Mutations at the interface between an antibody Fv and a Sphingobacterium KTSC domain-containing protein

The surface that the antibody covers on its target, a KTSC domain-containing protein from Sphingobacterium, comprises a patch of aromatic side chains on the strands, a neighbouring helix, and a loop bearing methionine, asparagine and arginine. All structures and effects on binding described here are inferred by computation, and none has been measured.

Target sequence: MDFNRKFQHNVDGRTITFDVTYDPKTHFFTVLESGQQERYHLKFDMNTRIWRTEDGPKPQIAVEELATLVQKSFGHFM

Starting Fv: VH: QVQLVQSGAEVKKPGSSVKVSCKASGGSLTFVMFHWVRQAPGQGLEWIGRINYEDGITNYNQKFKGRATITADKSTSTAYMELSSLRSEDTAVYYCAREDALFQVGMNYWGQGTLVTVSS VL: QIQLTQSPSSLSASVGDRVTITCSASSSSRYFYWYQQKPGKAPKAWIYYASNLYSGVPSRFSGSGSGTDYTLTISSLQPEDFATYYCQQFSDLLYTFGGGTKVEIK

Co-folded model of the target and the binder:
């Protein structure tokens, strides 16, 4: 199984590449945005369906927008 | 692949309880919710509640709080729904459904349904 | 709390017709779905996140909408599409189904 996806999104006229790795043990997503040196975690609470980011810089797009792109990118993972 | 098999039809008297089982096979059971949804004859779908299979946390439609109890047994990969204080309007087909709560999200696998008839 | 008003409750159409079904929600949520159900069978997941087709769903089906107003469209109705379609939303920790739209042969 391929646990890595890359996608691009335009933010204020700039194209940002999101390099996203899913960890099947923790169910976290580790995200690196182009132009940044540090990664952050994207996490999902399945009881509430709230997405949040932790352990690094804040995403350059809204968390729900990031979550939508990640879910679509991994949508056929199962 | 993923399969949900429910227990057989039941005939019950008013005031009694029923417990329906839903055995899951195939696929991963991580990030899975089990839902119970009923359908009275000629009527639409009605959500009863769900259980988070990983942590056992439940949530119920308020209409069924106090009467419905949803549980899961990880050793047998089986979810259960028990409905107490049965009345004639509880006559319905009871479905279990599996939701992948991470990726596509939505009740993407359904059991065959269990008819519960409540009559005197 | 949350209500899904689905319209129409039934419709009659001919093979080849374009069919549109609407669903109006009292709460806004991107967790919006459509299900197909044939008589005597369990529902089948049909559309997720308002507009994405589940695997095996024919491309003549499409979904659209955001906020509170959603539609399911069949571009050219086929004999196997005669069924009841339900919308469903997750919002405020609740799972709510619409009342259903029965699509029948004219």
């Amino acid at each position: 199984m391929d646990f890595n996806r890359k996608f691009q999104h335009n933010v204020d006229g700039r194209t940002i590449t999101f390099d996203v790795t899913y960890d099947p043990k923790t169910h976290f997503f580790t995200v690196l945005e182009s132009g940044q040196q540090e990664r952050y975690h994207l996490k999902f609470d399945m009881n509430t369906r709230i997405w949040r980011t932790e352990d690094g810089p804040k995403p350059q797009i809204a968390v729900e927008e990031l979550a939508t792109l990640v879910q679509k990118s991994f949508g056929h993972f199962m | 692949q993923v399969q949900l098999v429910q227990s057989g039809a039941e005939v019950k008297k008013p005031g009694s309880s029923v417990k329906v089982s839903c055995k899951a096979s195939g696929g991963s059971l991580t990030f899975v919710m089990f839902h119970w949804v009923r359908q009275a004859p000629g009527q639409g779908l009605e959500w009863i509640g769900r259980i988070n299979y990983e942590d056992g946390i439940t949530n119920y439609n308020q209409k069924f709080k106090g009467r419905a109890t949803i549980t899961a047994d990880k050793s047998t990969s089986t979810a259960y729904m028990e409905l107490s204080s049965l009345r004639s309007e509880d006559t319905a087909v009871y479905y279990c459904a599996r939701e992948d709560a991470l990726f596509q999200v939505g009740m993407n696998y359904w059991g065959q349904g269990t008819l519960v008839t409540v009559s005197s | 709390q949350i209500q899904l008003t689905q319209s129409p409750s039934s419709l009659s159409a001919s093979v080849g017709d374009r069919v549109t079904i609407t669903c109006s929600a009292s709460s806004s949520s991107r967790y919006f779905y459509w299900y197909q159900q044939k008589p005597g069978k369990a529902p089948k997941a049909w559309i997720y996140y308002a507009s994405n087709l589940y695997s095996g769903v024919p491309s003549r089906f499409s979904g659209s909408g955001s906020g509170t107003d959603y539609t399911l469209t069949i571009s050219s109705l086929q004999p196997e599409d005669f069924a009841t379609y339900y919308c469903q939303q997750f919002s405020d920790l609740l799972y709510t189904f619409g009342g259903g739209t029965k699509v029948e042969i004219k």

Residues are numbered sequentially along each chain. Initially, heavy-chain L102 and F103 in CDR-H3 lie against the aromatic patch around target Y22 and F29. CDR-H1 and CDR-H2 cover target M46 and N47, while both chains meet target R49. Each trial is compared with the working design, the best so far, and only mutations from a trial that improves on it are carried forward.

In trial 1, heavy-chain A101D and L102I leave predicted stability about unchanged. Isoleucine keeps the leucine's contacts and adds target W51, while aspartate gives up alanine's packing against target M46, so gains and losses may cancel.

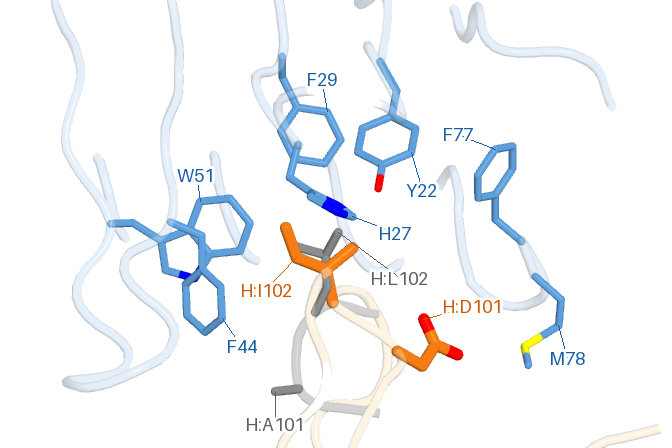
Heavy-chain A101D and L102I near target Y22, F29, F44 and W51, with old side chains in gray, new ones in orange and target residues in blue. Dashes in these pictures mark polar contacts in a single prediction; the text goes by what most predictions agree on, which may be fewer bonds.

Trial 2, heavy-chain N108E, is predicted to be roughly neutral. Neither side chain holds a lasting contact with the target, so the added charge has no evident partner there.

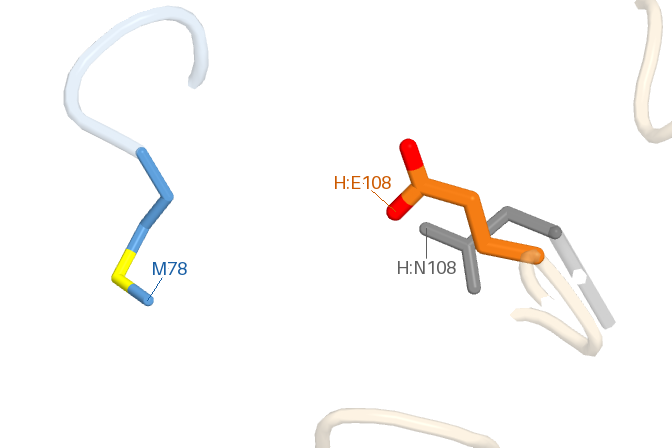
Heavy-chain N108E, shown with target M78.

Trial 3 combines heavy-chain M33L, R50Y, L102F and F103L, and is predicted to destabilize the complex. With leucine and phenylalanine exchanged in CDR-H3, neither reaches target Y22, and position 102 loses its backbone hydrogen bond to target Q71. The pair is just as hydrophobic as before, which suggests that shape matters, although the other mutations may contribute.

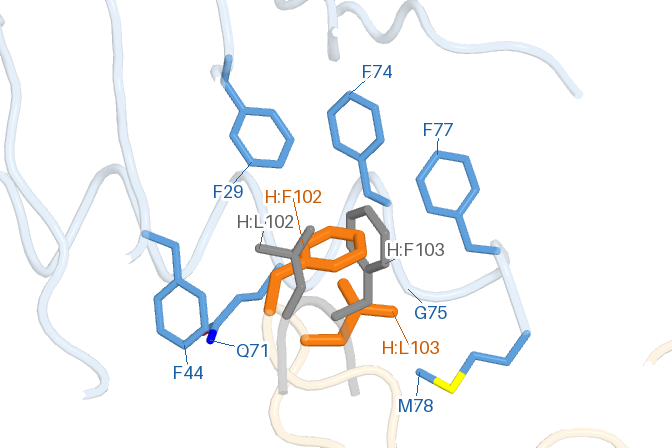
Heavy-chain L102F and F103L with target F29, F44, F74 and M78.

Heavy-chain A101P, in trial 4, is predicted to stabilize the complex and enters the working design. Proline retains alanine's contact with target M46, adds packing against target F44 and gains a backbone hydrogen bond to target Q71, which light-chain R30 releases. Its ring plausibly supplies nonpolar surface while holding the loop in a suitable conformation.

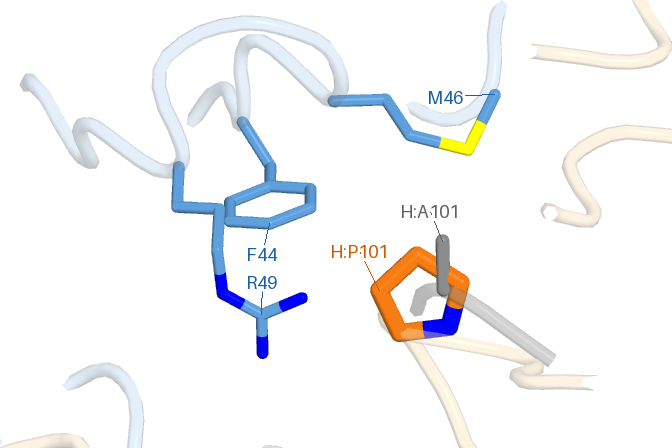
Heavy-chain A101P beside target F44, M46 and R49.

For heavy-chain M33H and F103Y in trial 5, the prediction is strong destabilization. Tyrosine leaves target Y22, F29 and F74 for H76 and M78, and histidine replaces packing against target M46 with a hydrogen bond to its backbone. Lost nonpolar contact is a likely cause, but the cost cannot be divided between the mutations.

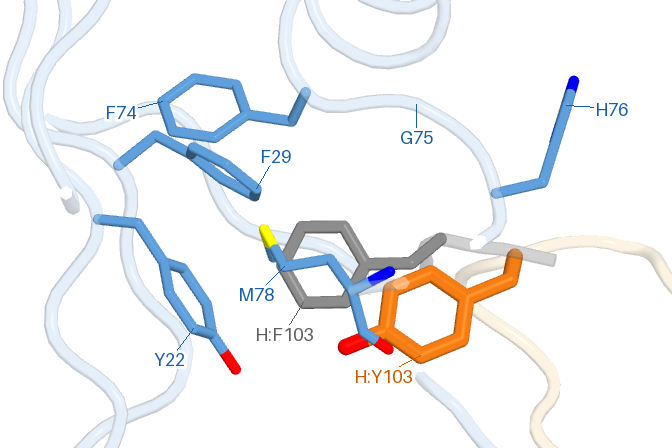
Heavy-chain F103Y with target Y22, F29, F74, H76 and M78.

Trial 6, heavy-chain R50T, makes little difference to predicted stability. Threonine loses the arginine's hydrogen bond to target N47, a bond that therefore appears dispensable.

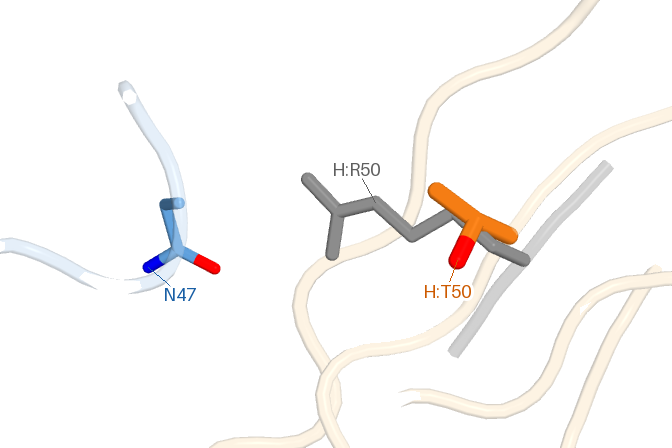
Heavy-chain R50T and target N47.

Trial 7 pairs heavy-chain V105P with light-chain Y49S and is predicted to stabilize the complex, so both are retained. Proline, like valine, only grazes the target, and serine loses the tyrosine's hydrogen bond to target Q71. These contacts do not explain the gain. It may come from a stiffer CDR-H3, or from light-chain R30, which now meets target I50 and the backbone of target R49.

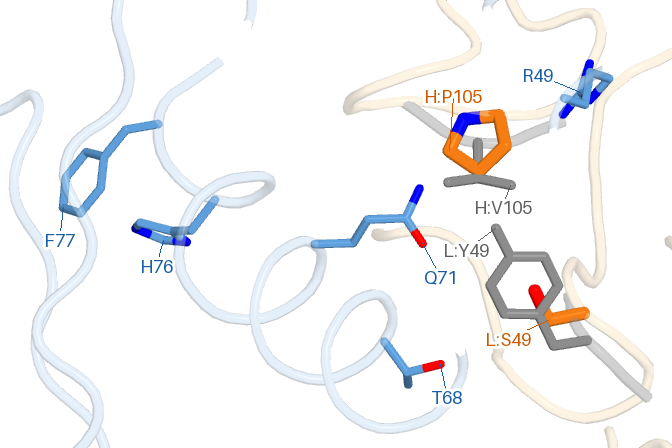
Heavy-chain V105P and light-chain Y49S near target R49, T68 and Q71.

In trial 8, heavy-chain F31Y, V32D and D55P with light-chain Y31F are predicted to destabilize the complex. Both aromatic replacements preserve their packing, but proline removes the aspartate's hydrogen bond to target N47, and light-chain F31, lacking a hydroxyl, no longer bonds to the backbone of target R49. Either polar loss could matter.

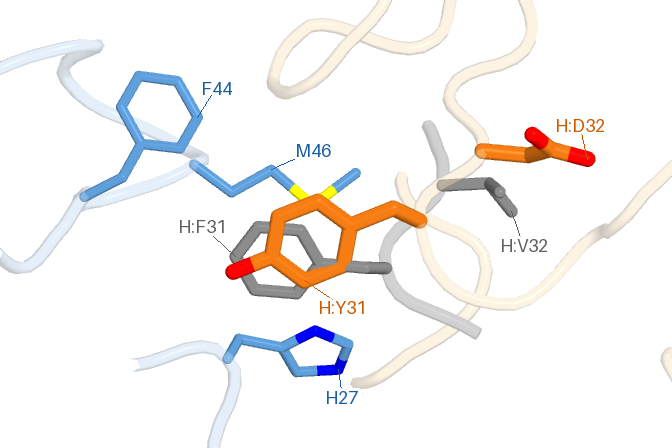
Heavy-chain F31Y and V32D with target H27, F44 and M46.

Trial 9 introduces heavy-chain T30Y, E54Q, D55G and I57W, which together lower predicted stability. Tyrosine gains packing against target H27, and tryptophan rests on target N47 as isoleucine did. However, glycine loses the aspartate's hydrogen bond to that asparagine, and heavy-chain L102 parts from target Y22, losses that may outweigh the new contact.

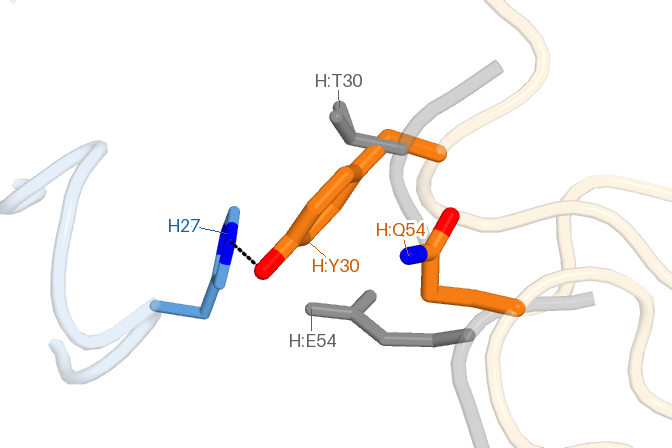
Heavy-chain T30Y and E54Q, shown with target H27.

Heavy-chain L29Y, M33Q, I57T and L102F, in trial 10, are predicted to destabilize the complex. The mutated positions show no change of partners, but heavy-chain F31 loses target F44 and heavy-chain F103 loses target F29. The larger ring at position 102 may displace its neighbours, though this trial does not isolate it.

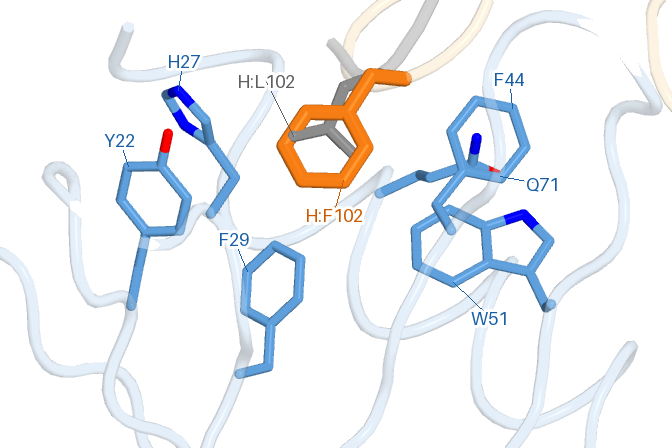
Heavy-chain L102F among target Y22, F29, F44 and W51.

With heavy-chain F31L, E54D, E99D and F103Y in trial 11, predicted stability stays about level. The shorter acid at position 99 preserves the salt bridge to target R49. Tyrosine loses target F29 and F74 but stays against target Y22 and hydrogen bonds to it. This contrast with trial 5 suggests that tolerance of the hydroxyl depends on its surroundings.

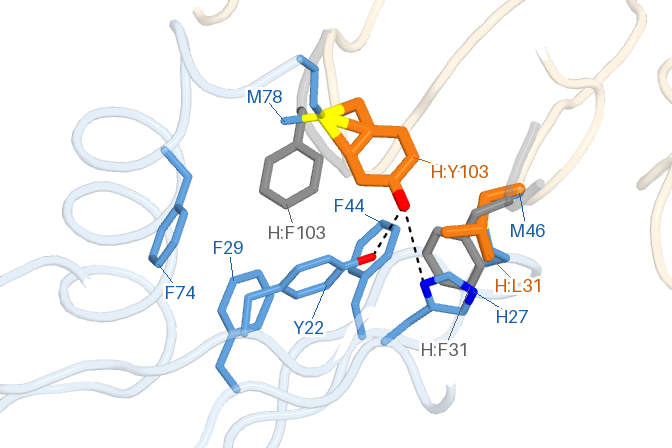
Heavy-chain F103Y and F31L with target Y22, H27, M46 and M78.

Trial 12, heavy-chain D55L, is predicted to destabilize the complex. Leucine cannot reproduce the aspartate's hydrogen bond and only brushes target N47, against which heavy-chain N52 also stops packing. The same losses occur in trials 8 and 9, suggesting that aspartate secures CDR-H2 against the target loop.

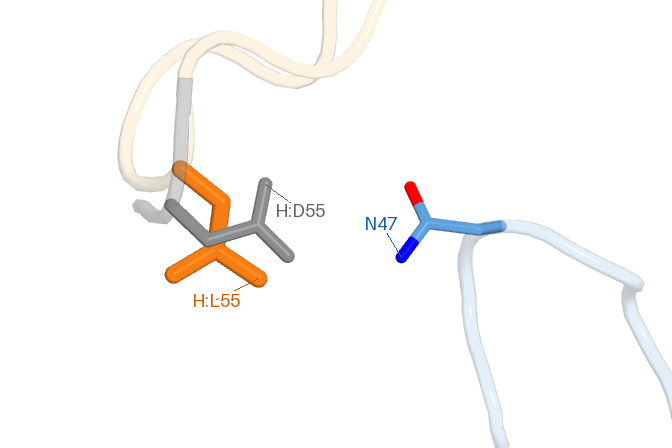
Heavy-chain D55L beside target N47.

Trial 13 combines heavy-chain L29I, R50T and N108A with light-chain Y31R, a set that is predicted to stabilize the complex and joins the working design. The new arginine keeps the tyrosine's hydrogen bond to the backbone of target R49 and trades packing there for a salt bridge to target E64. Target R49 also loses its salt bridge to heavy-chain E99 and meets heavy-chain M33 and N59. The new charge pair is a plausible source of the gain, since the mutated heavy-chain residues now make little or no contact. Removing heavy-chain R50, neutral alone in trial 6, may also help accommodate target R49.

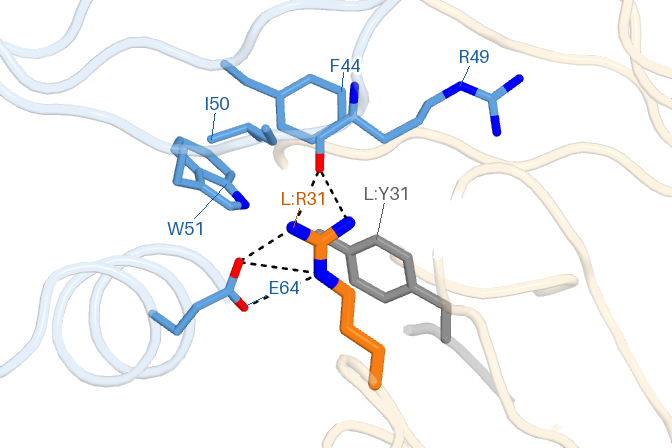
Light-chain Y31R with target R49, I50 and E64.

In trial 14, heavy-chain L102F alone is predicted to destabilize the complex. Phenylalanine keeps target F29, F44 and W51 but exchanges Y22 for H27. Hydrogen bonds from heavy-chain D55 to target N47 and from heavy-chain Q104 to the backbone of target G75 disappear. As in trials 3 and 10, the ring seems to fit only at the expense of other contacts.

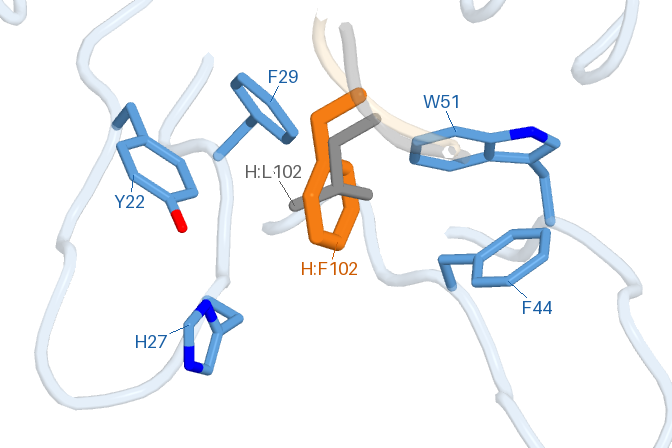
Heavy-chain L102F with target Y22, H27, F29, F44 and W51.

Heavy-chain M33D and T50E, in trial 15, are predicted to destabilize the complex severely. Both acids form salt bridges to target R49, replacing the methionine's packing and the threonine's glancing contact, while hydrogen bonds to target R49, T68 and G75 are lost elsewhere. Stripping water from neighbouring carboxylates, which also repel each other, may cost more than the salt bridges return.

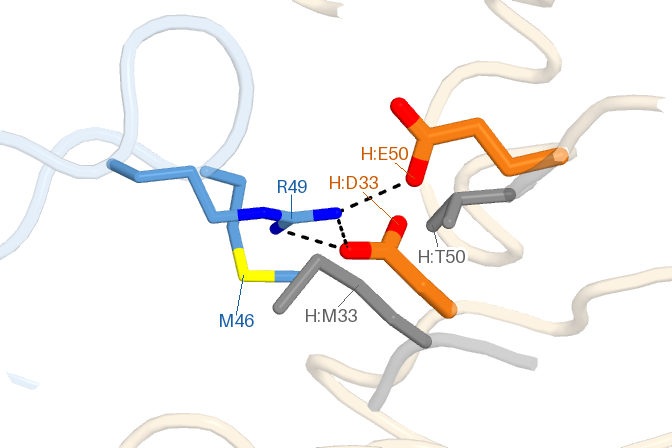
Heavy-chain M33D and T50E near target M46 and R49.

Trial 16, heavy-chain F103Q with light-chain R31W, brings a large predicted destabilization. Glutamine stays with target M78 but abandons Y22, F29 and F74. Tryptophan lies against target R49, without the arginine's hydrogen bond to that backbone or its salt bridge to target E64. Aromatic packing and charge pairing vanish together, so either or both may be responsible.

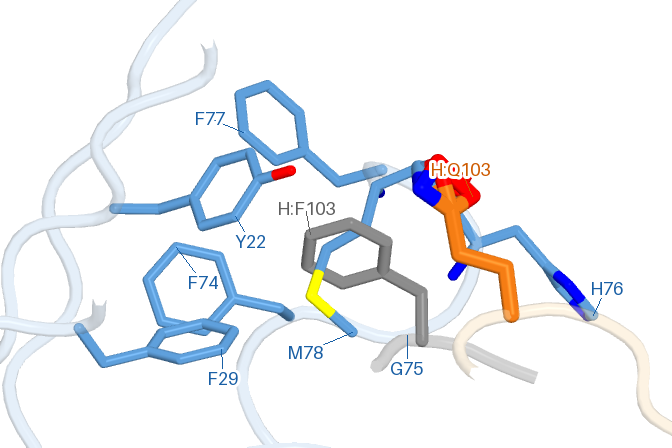
Heavy-chain F103Q with target Y22, F29, F74 and M78.

In trial 17, heavy-chain M33F and light-chain S49Y are predicted neither to stabilize nor to destabilize the complex appreciably. Phenylalanine extends the packing from target R49 to F44 and M46. Tyrosine replaces the serine's hydrogen bond to target T68 with one to Q71 and lies against both. The contacts do not explain why this broader interface brings no gain.

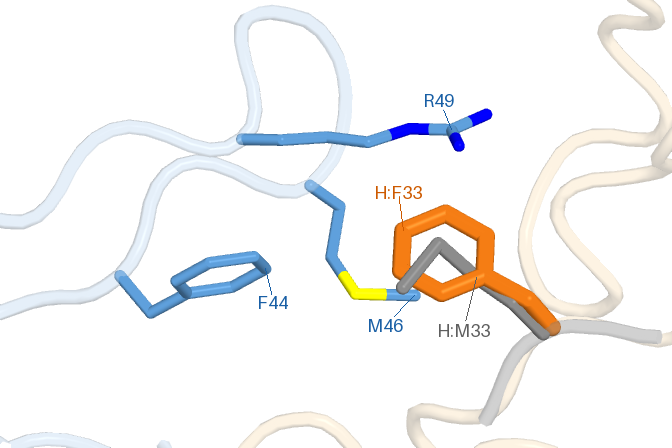
Heavy-chain M33F beside target F44, M46 and R49.

The best design is the one reached in trial 13, and its complex is predicted to be far more stable than the starting one. It carries heavy-chain L29I, R50T, A101P, V105P and N108A, with light-chain Y31R and Y49S.

Final Fv: VH: QVQLVQSGAEVKKPGSSVKVSCKASGGSITFVMFHWVRQAPGQGLEWIGTINYEDGITNYNQKFKGRATITADKSTSTAYMELSSLRSEDTAVYYCAREDPLFQPGMAYWGQGTLVTVSS VL: QIQLTQSPSSLSASVGDRVTITCSASSSSRRFYWYQQKPGKAPKAWIYSASNLYSGVPSRFSGSGSGTDYTLTISSLQPEDFATYYCQQFSDLLYTFGGGTKVEIK

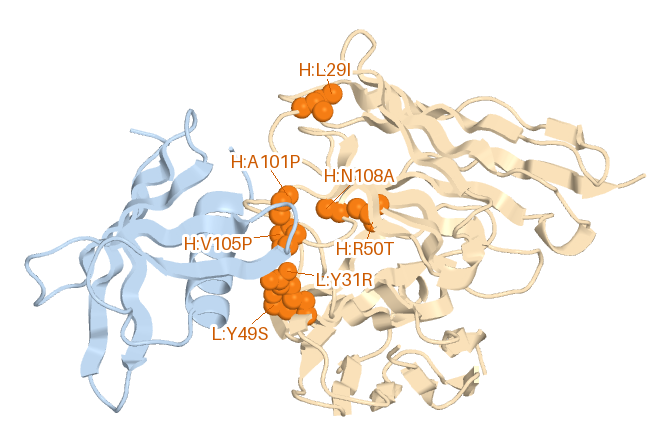
The final complex, with the target in pale blue, the Fv in pale orange and side chains that differ from the start as orange spheres.

The predictions favor a hydrophobic CDR-H3 tip against target Y22, F29, F44, W51 and F74. On the heavy chain this means proline at 101, a branched aliphatic residue such as leucine at 102, and phenylalanine at 103. Around this core they favor heavy-chain D55 as a hydrogen-bond partner for target N47, and nonpolar side chains at heavy-chain 31 and 33 against target M46 and R49. Light-chain R31, paired with target E64, and heavy-chain P105 with light-chain S49 are also favored, though only on evidence from combined mutations.

The predictions argue against phenylalanine at heavy-chain 102 and against losing the hydrogen-bonding side chain at heavy-chain 55. They also disfavor paired acids at heavy-chain 33 and 50, despite the nearby target arginine, and, less certainly, a nonaromatic residue at heavy-chain 103.